# Swapping side chains in a minibinder for chloramphenicol acetyltransferase

The target is chloramphenicol acetyltransferase from Desulfovibrionaceae.

Target sequence: MKTLDLHDWPRKSLYDYFRTLPSPHFSLTADVDVTALITKAKPRGIAPFSAVLYAVMRAANRIPEFRQRLDGPDVVEFDTVHPAPTVPIDGDRFAFCYFDYADRWPDFDHACARAIETGKQQTELKDDAAHRLDLVFTTCLPWLHFTSMHHPVQGPDDSFPRVAWGKFTEQNGRWTMPVNLQVHHALADGLHAGRFYQYMQETLDGFE

Starting binder: RKITIYVRVRKRRDADGDVVYTIKIVVRVSDGDDDDDDDKKSRIFVFQITMKTDDDDDDDVIKVVKFFFKFLLHFLFRFS

Structure prediction before any mutation:
Amino acid sequence: MKTLDLHDWPRKSLYDYFRTLPSPHFSLTADVDVTALITKAKPRGIAPFSAVLYAVMRAANRIPEFRQRLDGPDVVEFDTVHPAPTVPIDGDRFAFCYFDYADRWPDFDHACARAIETGKQQTELKDDAAHRLDLVFTTCLPWLHFTSMHHPVQGPDDSFPRVAWGKFTEQNGRWTMPVNLQVHHALADGLHAGRFYQYMQETLDGFE
Amino acid sequence: RKITIYVRVRKRRDADGDVVYTIKIVVRVSDGDDDDDDDKKSRIFVFQITMKTDDDDDDDVIKVVKFFFKFLLHFLFRFS
């Protein structure tokens, strides 16, 4: 983790402007192709949830602006950011399932499976990582064909990236899903959002 | 502590004839006091989603509302 020197920061004027706004977040929704995942990887035993989450987290870790957070008057940048997906637990309750990002797919897949199993064993809704800034929050809505989304935020200083993905749908042999990305505009702009979708697509296409 | 929840559901059809729902959920959290005509210390959380359904299927709307109501309760615990 490092604290950015804001004096010579190329984004300083954009940062200052967006820090004055009461709602400085922007949200994009775009379709992502999952044909390789569904038709090739899934039949080989790759779990789609883990694969999509890996694609999200790998993309986020390749974008420095998605590893940056507001911390009071400072901007900090983490070396690595970690997944915080929601996991259903007993009854109608959910838990945040935090685990360490691993850059290699087999290690990520293993850590993801272990974290999900641990989260399902929770008897109460707990957030043992409430103090952490190095998280990316994710939500899977596998029954929804959503076209837009705005995630709740704590306030104008909430700088966590938030990602949601929805229902896999087929048309003419092509499988797609909606992917929503919400980020703080003081730290990121459309260029970084575009890179996020490009990097996700590259990872998902790379599954065999 | 008092929690007020507002839910708005708008339904329309798009140019292709698909049913489109926009769901807005607003949660207001006030510090607990029965004499609270004053909302100076209230926090407001907004969720909004737009989604397509096949045809007049209100079950998906109900699932979304139930899911995000429970998700917002978890969110409140994290940021309380």

Every structure and binding outcome here comes from computation, and none was measured.

## Design 1: V46F, K63E, S80N

Problem. Binder V46 grazes target H150, H151 and P152, binder K63 rests on target W143, and binder S80 has no lasting contact. After these swaps, is the binder predicted to attach better?

Solution. No, it is predicted to attach far less well. No reliable binding pose emerges, so contacts cannot explain the loss. The starting binder remains the incumbent.

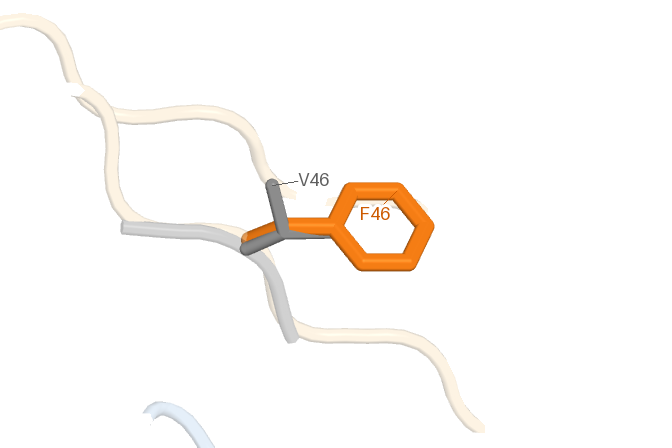
V46F, with no target residue near enough to draw; close-ups show old side chains gray, new ones orange and target residues blue. Dashes in these pictures mark polar contacts in a single prediction; the discussion ignores those that don't recur across predictions.

## Design 2: F47R, K70R, F79W

Problem. Binder F47 packs against target M149 and P152, binder K70 touches target F94 and salt-bridges target D92, and binder F79 meets target Q154. Do these swaps make the modelled binder stickier?

Solution. No, far less sticky in the model, with no dependable pose. Arginine at 47 may bring unwelcome charge to a nonpolar patch.

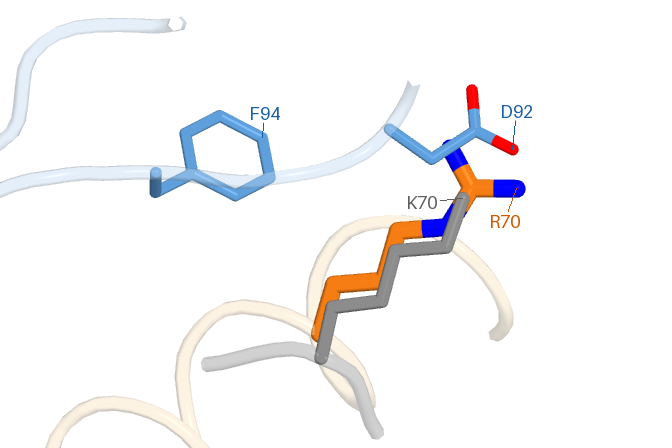
K70R, overlaid on the incumbent's pose, with target D92 and F94.

## Design 3: F45L, I49T, R78Y

Problem. Binder F45 touches target V153, binder I49 lies against target F146 and M149, and binder R78 salt-bridges target D127 beside A130. Would one anticipate weaker predicted binding than the incumbent's?

Solution. Yes, predicted binding is much weaker, and the binder's placement is uncertain. Reduced hydrophobic bulk and the missing positive charge could both contribute.

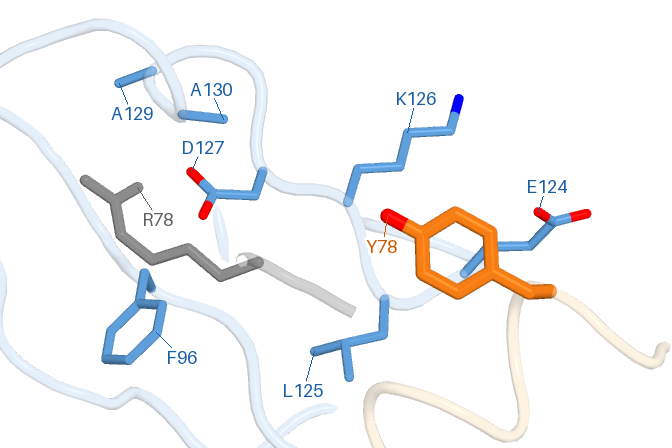
R78Y, overlaid on the incumbent's pose, near target F96, L125 and D127.

## Design 4: R43F, Q48M

Problem. Binder R43 brushes target Q154, and binder Q48 hydrogen-bonds to target H150, backbone to backbone. What do these swaps do to predicted affinity?

Solution. They lower it sharply, leaving no trustworthy pose. Methionine can make the same backbone bond, so the cause is unclear.

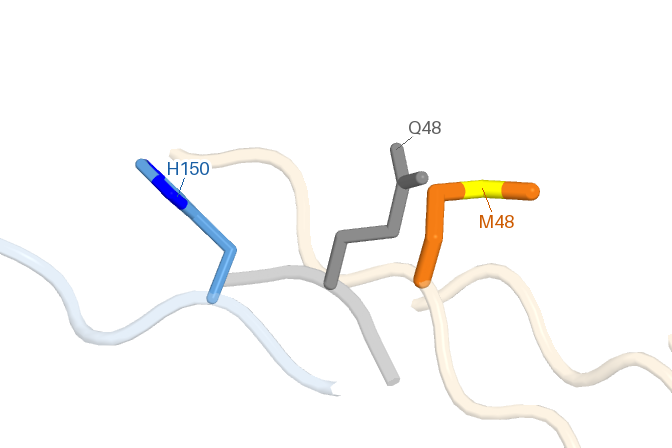
Q48M with target H150.

## Design 5: V46F, D60L, K63E

Problem. Binder V46 skims target H150 to P152, binder D60 skims target W143 and L144, and binder K63 leans on target W143. Should this variant be prioritized?

Solution. Yes, predicted binding rises, and it becomes the incumbent. Binder F46 packs against target H150 and binder L60 against target L144, while binder E63 has no stable contact. Design 1 shared V46F and K63E, so the difference lies in adding D60L or omitting S80N. Leucine plausibly suits this hydrophobic spot better than aspartate.

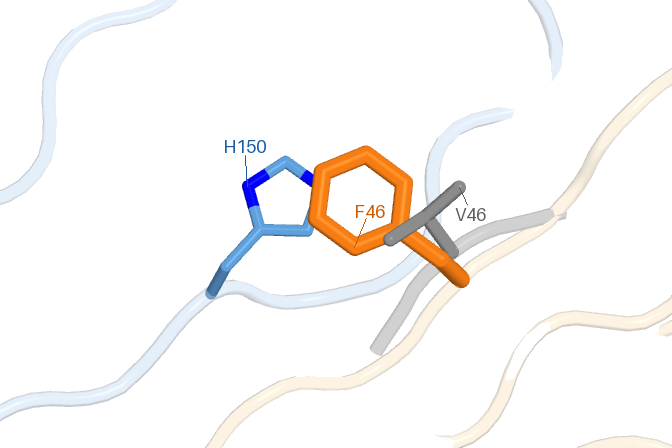
V46F with target H150.

## Design 6: Q48Y, K52T

Problem. Binder Q48 and K52 make backbone hydrogen bonds with target H150 and H145 respectively, and the lysine also lies against target T147. Is this variant expected to attach better?

Solution. No, it is expected to attach far less well, and no convincing pose appears. Tyrosine may crowd the paired strands, or threonine may lack lysine's reach.

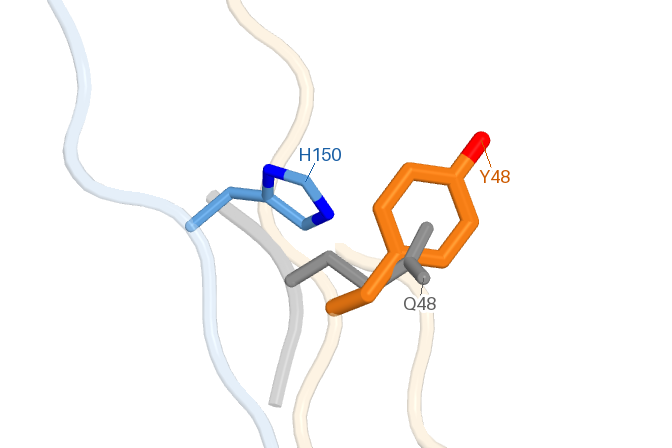
Q48Y with target H150.

## Design 7: F45M, K52I, K70Y

Problem. In the incumbent, binder F45 touches target Q154, binder K52 meets target H145 and T147, and binder K70 salt-bridges target D92. Do these swaps make the binder stickier in the model?

Solution. No, its modelled grip is much weaker and its position unresolved. Tyrosine cannot form the salt bridge, though either other swap could also matter.

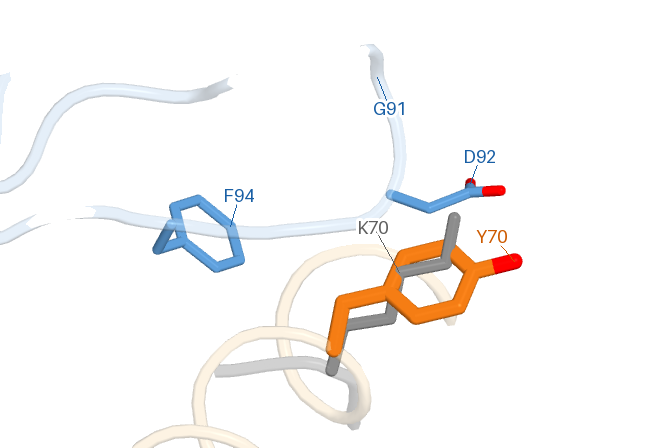
K70Y, overlaid on the incumbent's pose, with target G91, D92 and F94.

## Design 8: I49M, F68Y, L72F

Problem. Binder I49 contacts target F146 and M149, binder F68 contacts target L141, and binder L72 contacts target P152. Is this variant expected to bind less well than the incumbent?

Solution. Yes, it is expected to bind far less well, and it has no credible pose. These swaps look conservative, but closely packed positions may not accommodate new shapes or a hydroxyl.

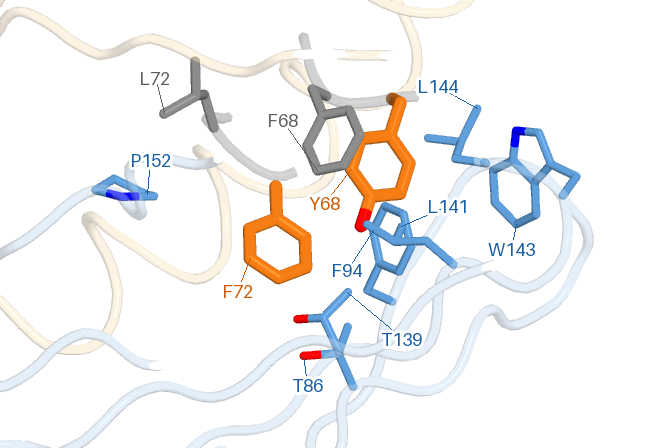
F68Y and L72F, overlaid on the incumbent's pose, near target L141, W143, L144 and P152.

## Design 9: E63Y, R78I

Problem. Binder E63 has no lasting contact, while binder R78 packs against target F96 and F137 and salt-bridges target D127. What happens to computed affinity?

Solution. It drops steeply, and no pose is reliable. Isoleucine lacks arginine's length and charge, a possible cause that cannot be separated from E63Y.

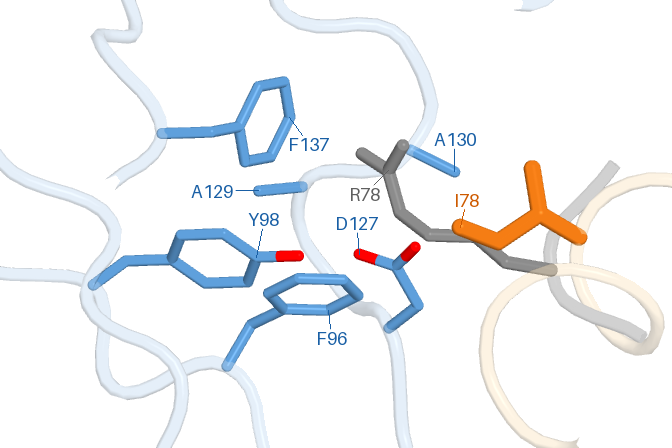
R78I, overlaid on the incumbent's pose, near target F96, D127 and F137.

## Design 10: F67S, R78M, F79L

Problem. Binder F67 nestles against target F94, L141 and W143, binder R78 meets target F96, D127 and F137, and binder F79 touches target Q154. Does this variant deserve priority?

Solution. No, predicted binding falls greatly, with the docking left uncertain. Serine probably leaves a hydrophobic surface uncovered, and methionine cannot replace arginine's charge.

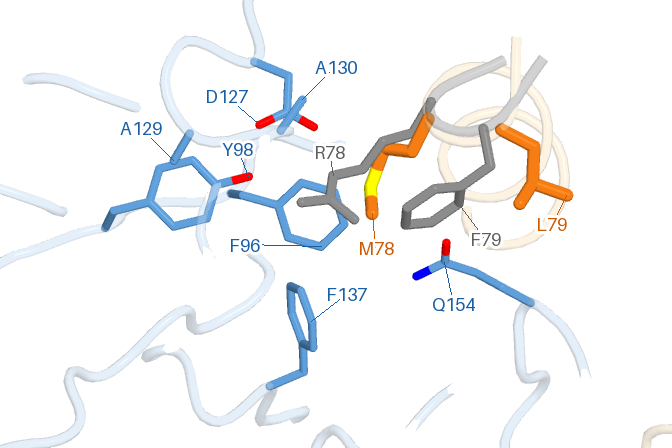
R78M and F79L, overlaid on the incumbent's pose, near target F96, D127, F137 and Q154.

## Design 11: L60E, E63K, R78Y

Problem. Binder L60 rests on target L144, binder E63 holds no regular contact, and binder R78 pairs with target D127 beside F96 and F137. Is better attachment predicted?

Solution. No, much poorer attachment is predicted, with no dependable pose. Returning an acid to the hydrophobic site at 60 and removing arginine at 78 are both plausible costs.

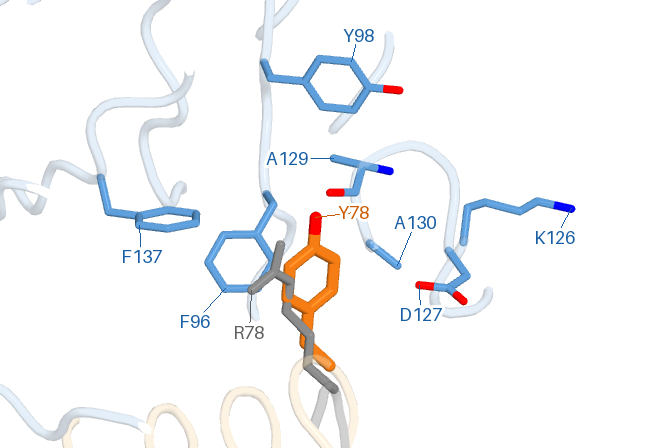
R78Y near target F96, Y98, D127 and F137.

## Design 12: M51T, E63D, R78F

Problem. Binder M51 packs against target F146, binder E63 has no fixed partner, and binder R78 contacts target F96, D127 and F137. Is the modelled variant stickier?

Solution. No, it is modelled as less sticky. Binder T51 keeps target F146 and hydrogen-bonds to the backbone of target H145, while binder D63 grazes target W143. Binder F78 keeps arginine's neighbors and adds target A129 and A130, but the salt bridge is gone. Extra packing may not repay that loss.

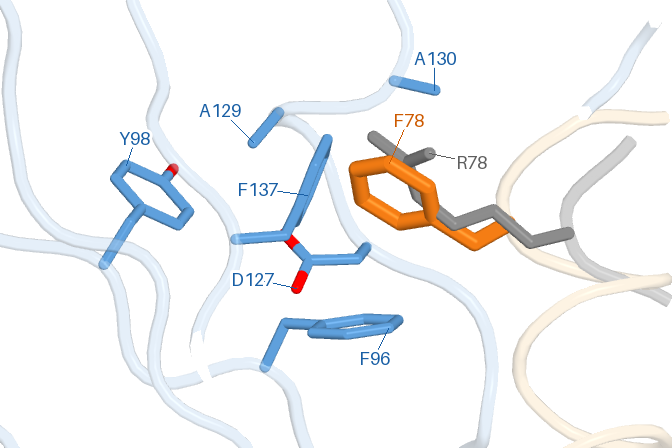
R78F near target F96, D127, A129, A130 and F137.

## Design 13: M51Y, L60Y, H74I

Problem. Binder M51 touches target F146, binder L60 touches target L144, and binder H74 lies against target F94, F96 and L125. Would one anticipate weaker computed binding than the incumbent's?

Solution. Yes, computed binding is weaker. Binder Y51 adds target L144, and binder Y60 adds a hydrogen bond to the backbone of target W143. Binder I74 loses target L125, and binder K70 no longer packs against target D92. With gains and losses mixed, the contacts give no clear explanation.

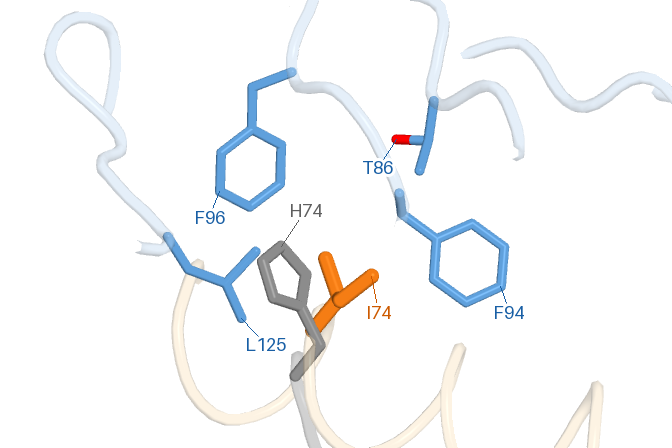
H74I with target T86, F94, F96 and L125.

## Design 14: K40P, M51F

Problem. Binder K40 sits in a loop without lasting target contact, and binder M51, on strand 3, meets target F146. What do these swaps do to predicted affinity?

Solution. They raise it, and both carry forward in a new incumbent. Binder F51 covers target L144 as well as F146. Binder I49 also reaches target L144, and binder L60 and V64 reach target W143. A nonpolar ring may consolidate this cluster, although proline, still away from the target, could help by stiffening its loop.

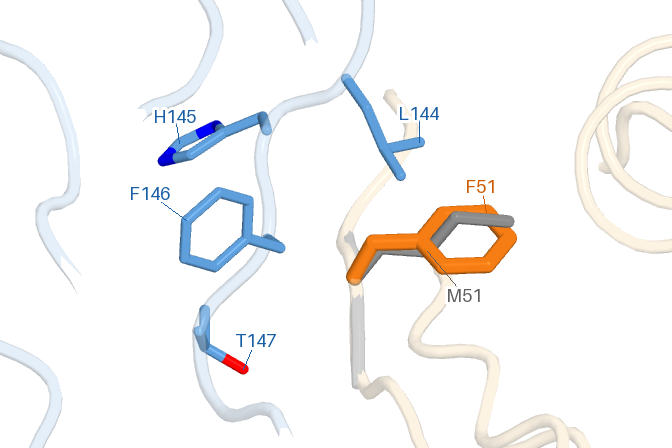
M51F with target L144, H145, F146 and T147.

## Design 15: F45Y, Q48S, H74A

Problem. Binder F45 contacts target V153 and Q154, binder Q48 pairs with the backbone of target H150, and binder H74 now touches target F94 and F96. Is this variant one to prioritize?

Solution. Yes, expected binding rises, making it the incumbent. Binder S48 keeps the backbone pairing and adds a side-chain hydrogen bond to target H150. Binder Y45 retains only target V153, and binder A74 only target F94. Binder F71 gains target F96 and binder F77 gains target K126 and D127, though some packing elsewhere is lost. Smaller side chains may let the binder settle differently, but no swap is isolated.

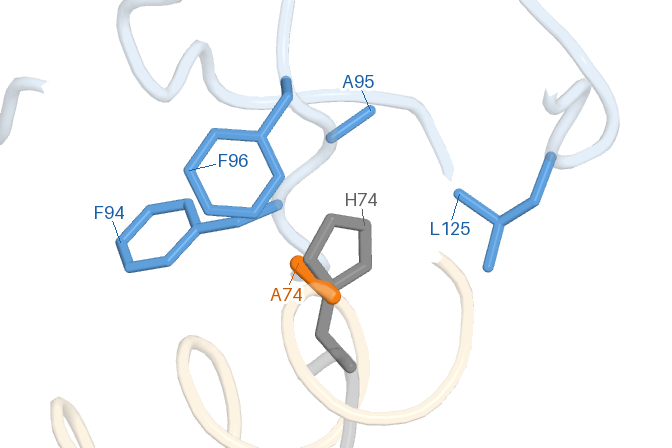
H74A with target F94, A95, F96 and L125.

## Design 16: F46V, V64F, K70Y

Problem. Binder F46 rests on target H150, binder V64 on target W143 and L144, and binder K70 touches target F94 while salt-bridging target D92. Is the binder now predicted to attach better?

Solution. No, it is predicted to attach less well. Binder V46 only brushes target H150 to P152, and binder F64 loses target W143. Binder Y70 lies against target D92 and R93 without a salt bridge, and binder T50 loses a hydrogen bond to target T147. Any of these losses could contribute.

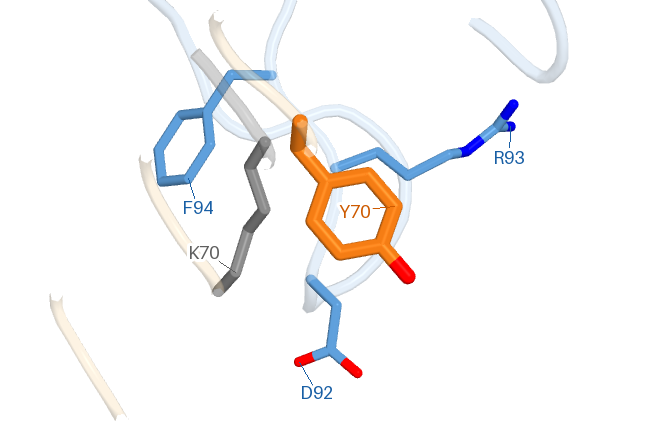
K70Y with target D92, R93 and F94.

## Design 17: F71H, F77A

Problem. Binder F71 packs against target T86, F96 and P152, and binder F77 against target L125, K126 and D127. Do these swaps make the modelled binder stickier?

Solution. No, it is modelled as about equally sticky, so the incumbent stays. Binder H71 keeps only target P152, and binder A77 just skims target L125 and D127. The contacts do not explain why losing this packing costs so little.

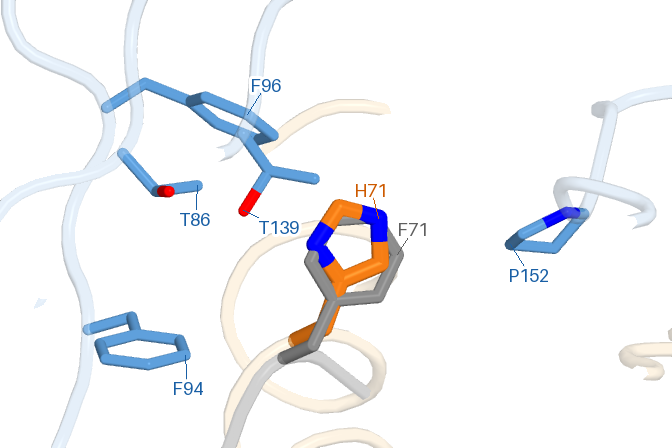
F71H with target T86, F94, F96, T139 and P152.

## What the predictions favor

Design 15 is the best overall, with a confidently modelled interface and far better predicted binding than the start. It carries K40P, F45Y, V46F, Q48S, M51F, D60L, K63E and H74A.

Final binder: RKITIYVRVRKRRDADGDVVYTIKIVVRVSDGDDDDDDDPKSRIYFFSITFKTDDDDDDLVIEVVKFFFKFLLAFLFRFS

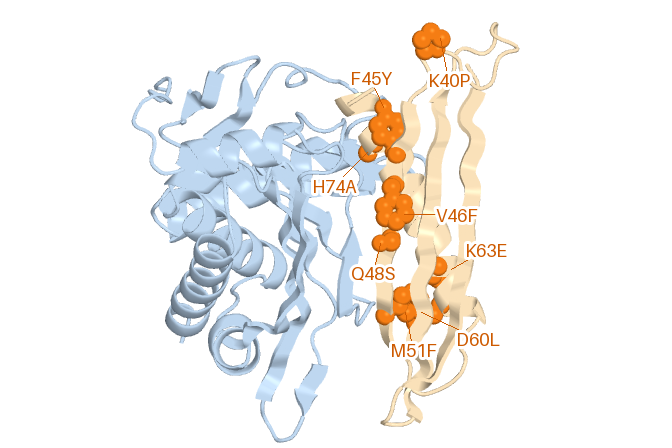
The final complex, with the target pale blue, the binder pale orange and side chains that differ from the start as orange spheres.

The predictions favor a binder strand whose backbone pairs, through S48, T50 and K52, with the target stretch from H145 to H150. Small hydroxyl side chains at 48 and 50 add hydrogen bonds. Nonpolar binder residues I49, F51, L60, V64 and F67 cover the hydrophobic patch around target L141, W143, L144 and F146, while binder rings at 45 to 47 meet target H150, P152 and V153.

On the binder's helix, the predictions favor a small residue at 74, lysine at 70 opposite target D92, and arginine at 78. In the final model, that arginine's salt bridge has given way to hydrogen bonds with target Y98 and the backbone of target A129, A130 and R132, so its value may lie in reach and hydrogen bonding as much as charge. Binder rings at 71 and 77 appear more negotiable.

Since swaps always came in groups, the cautions are inferences: avoid acids at binder position 60, bulky residues at 48, polar replacements at 47, 49, 51 and 67, and the loss of binder K52, K70 or R78.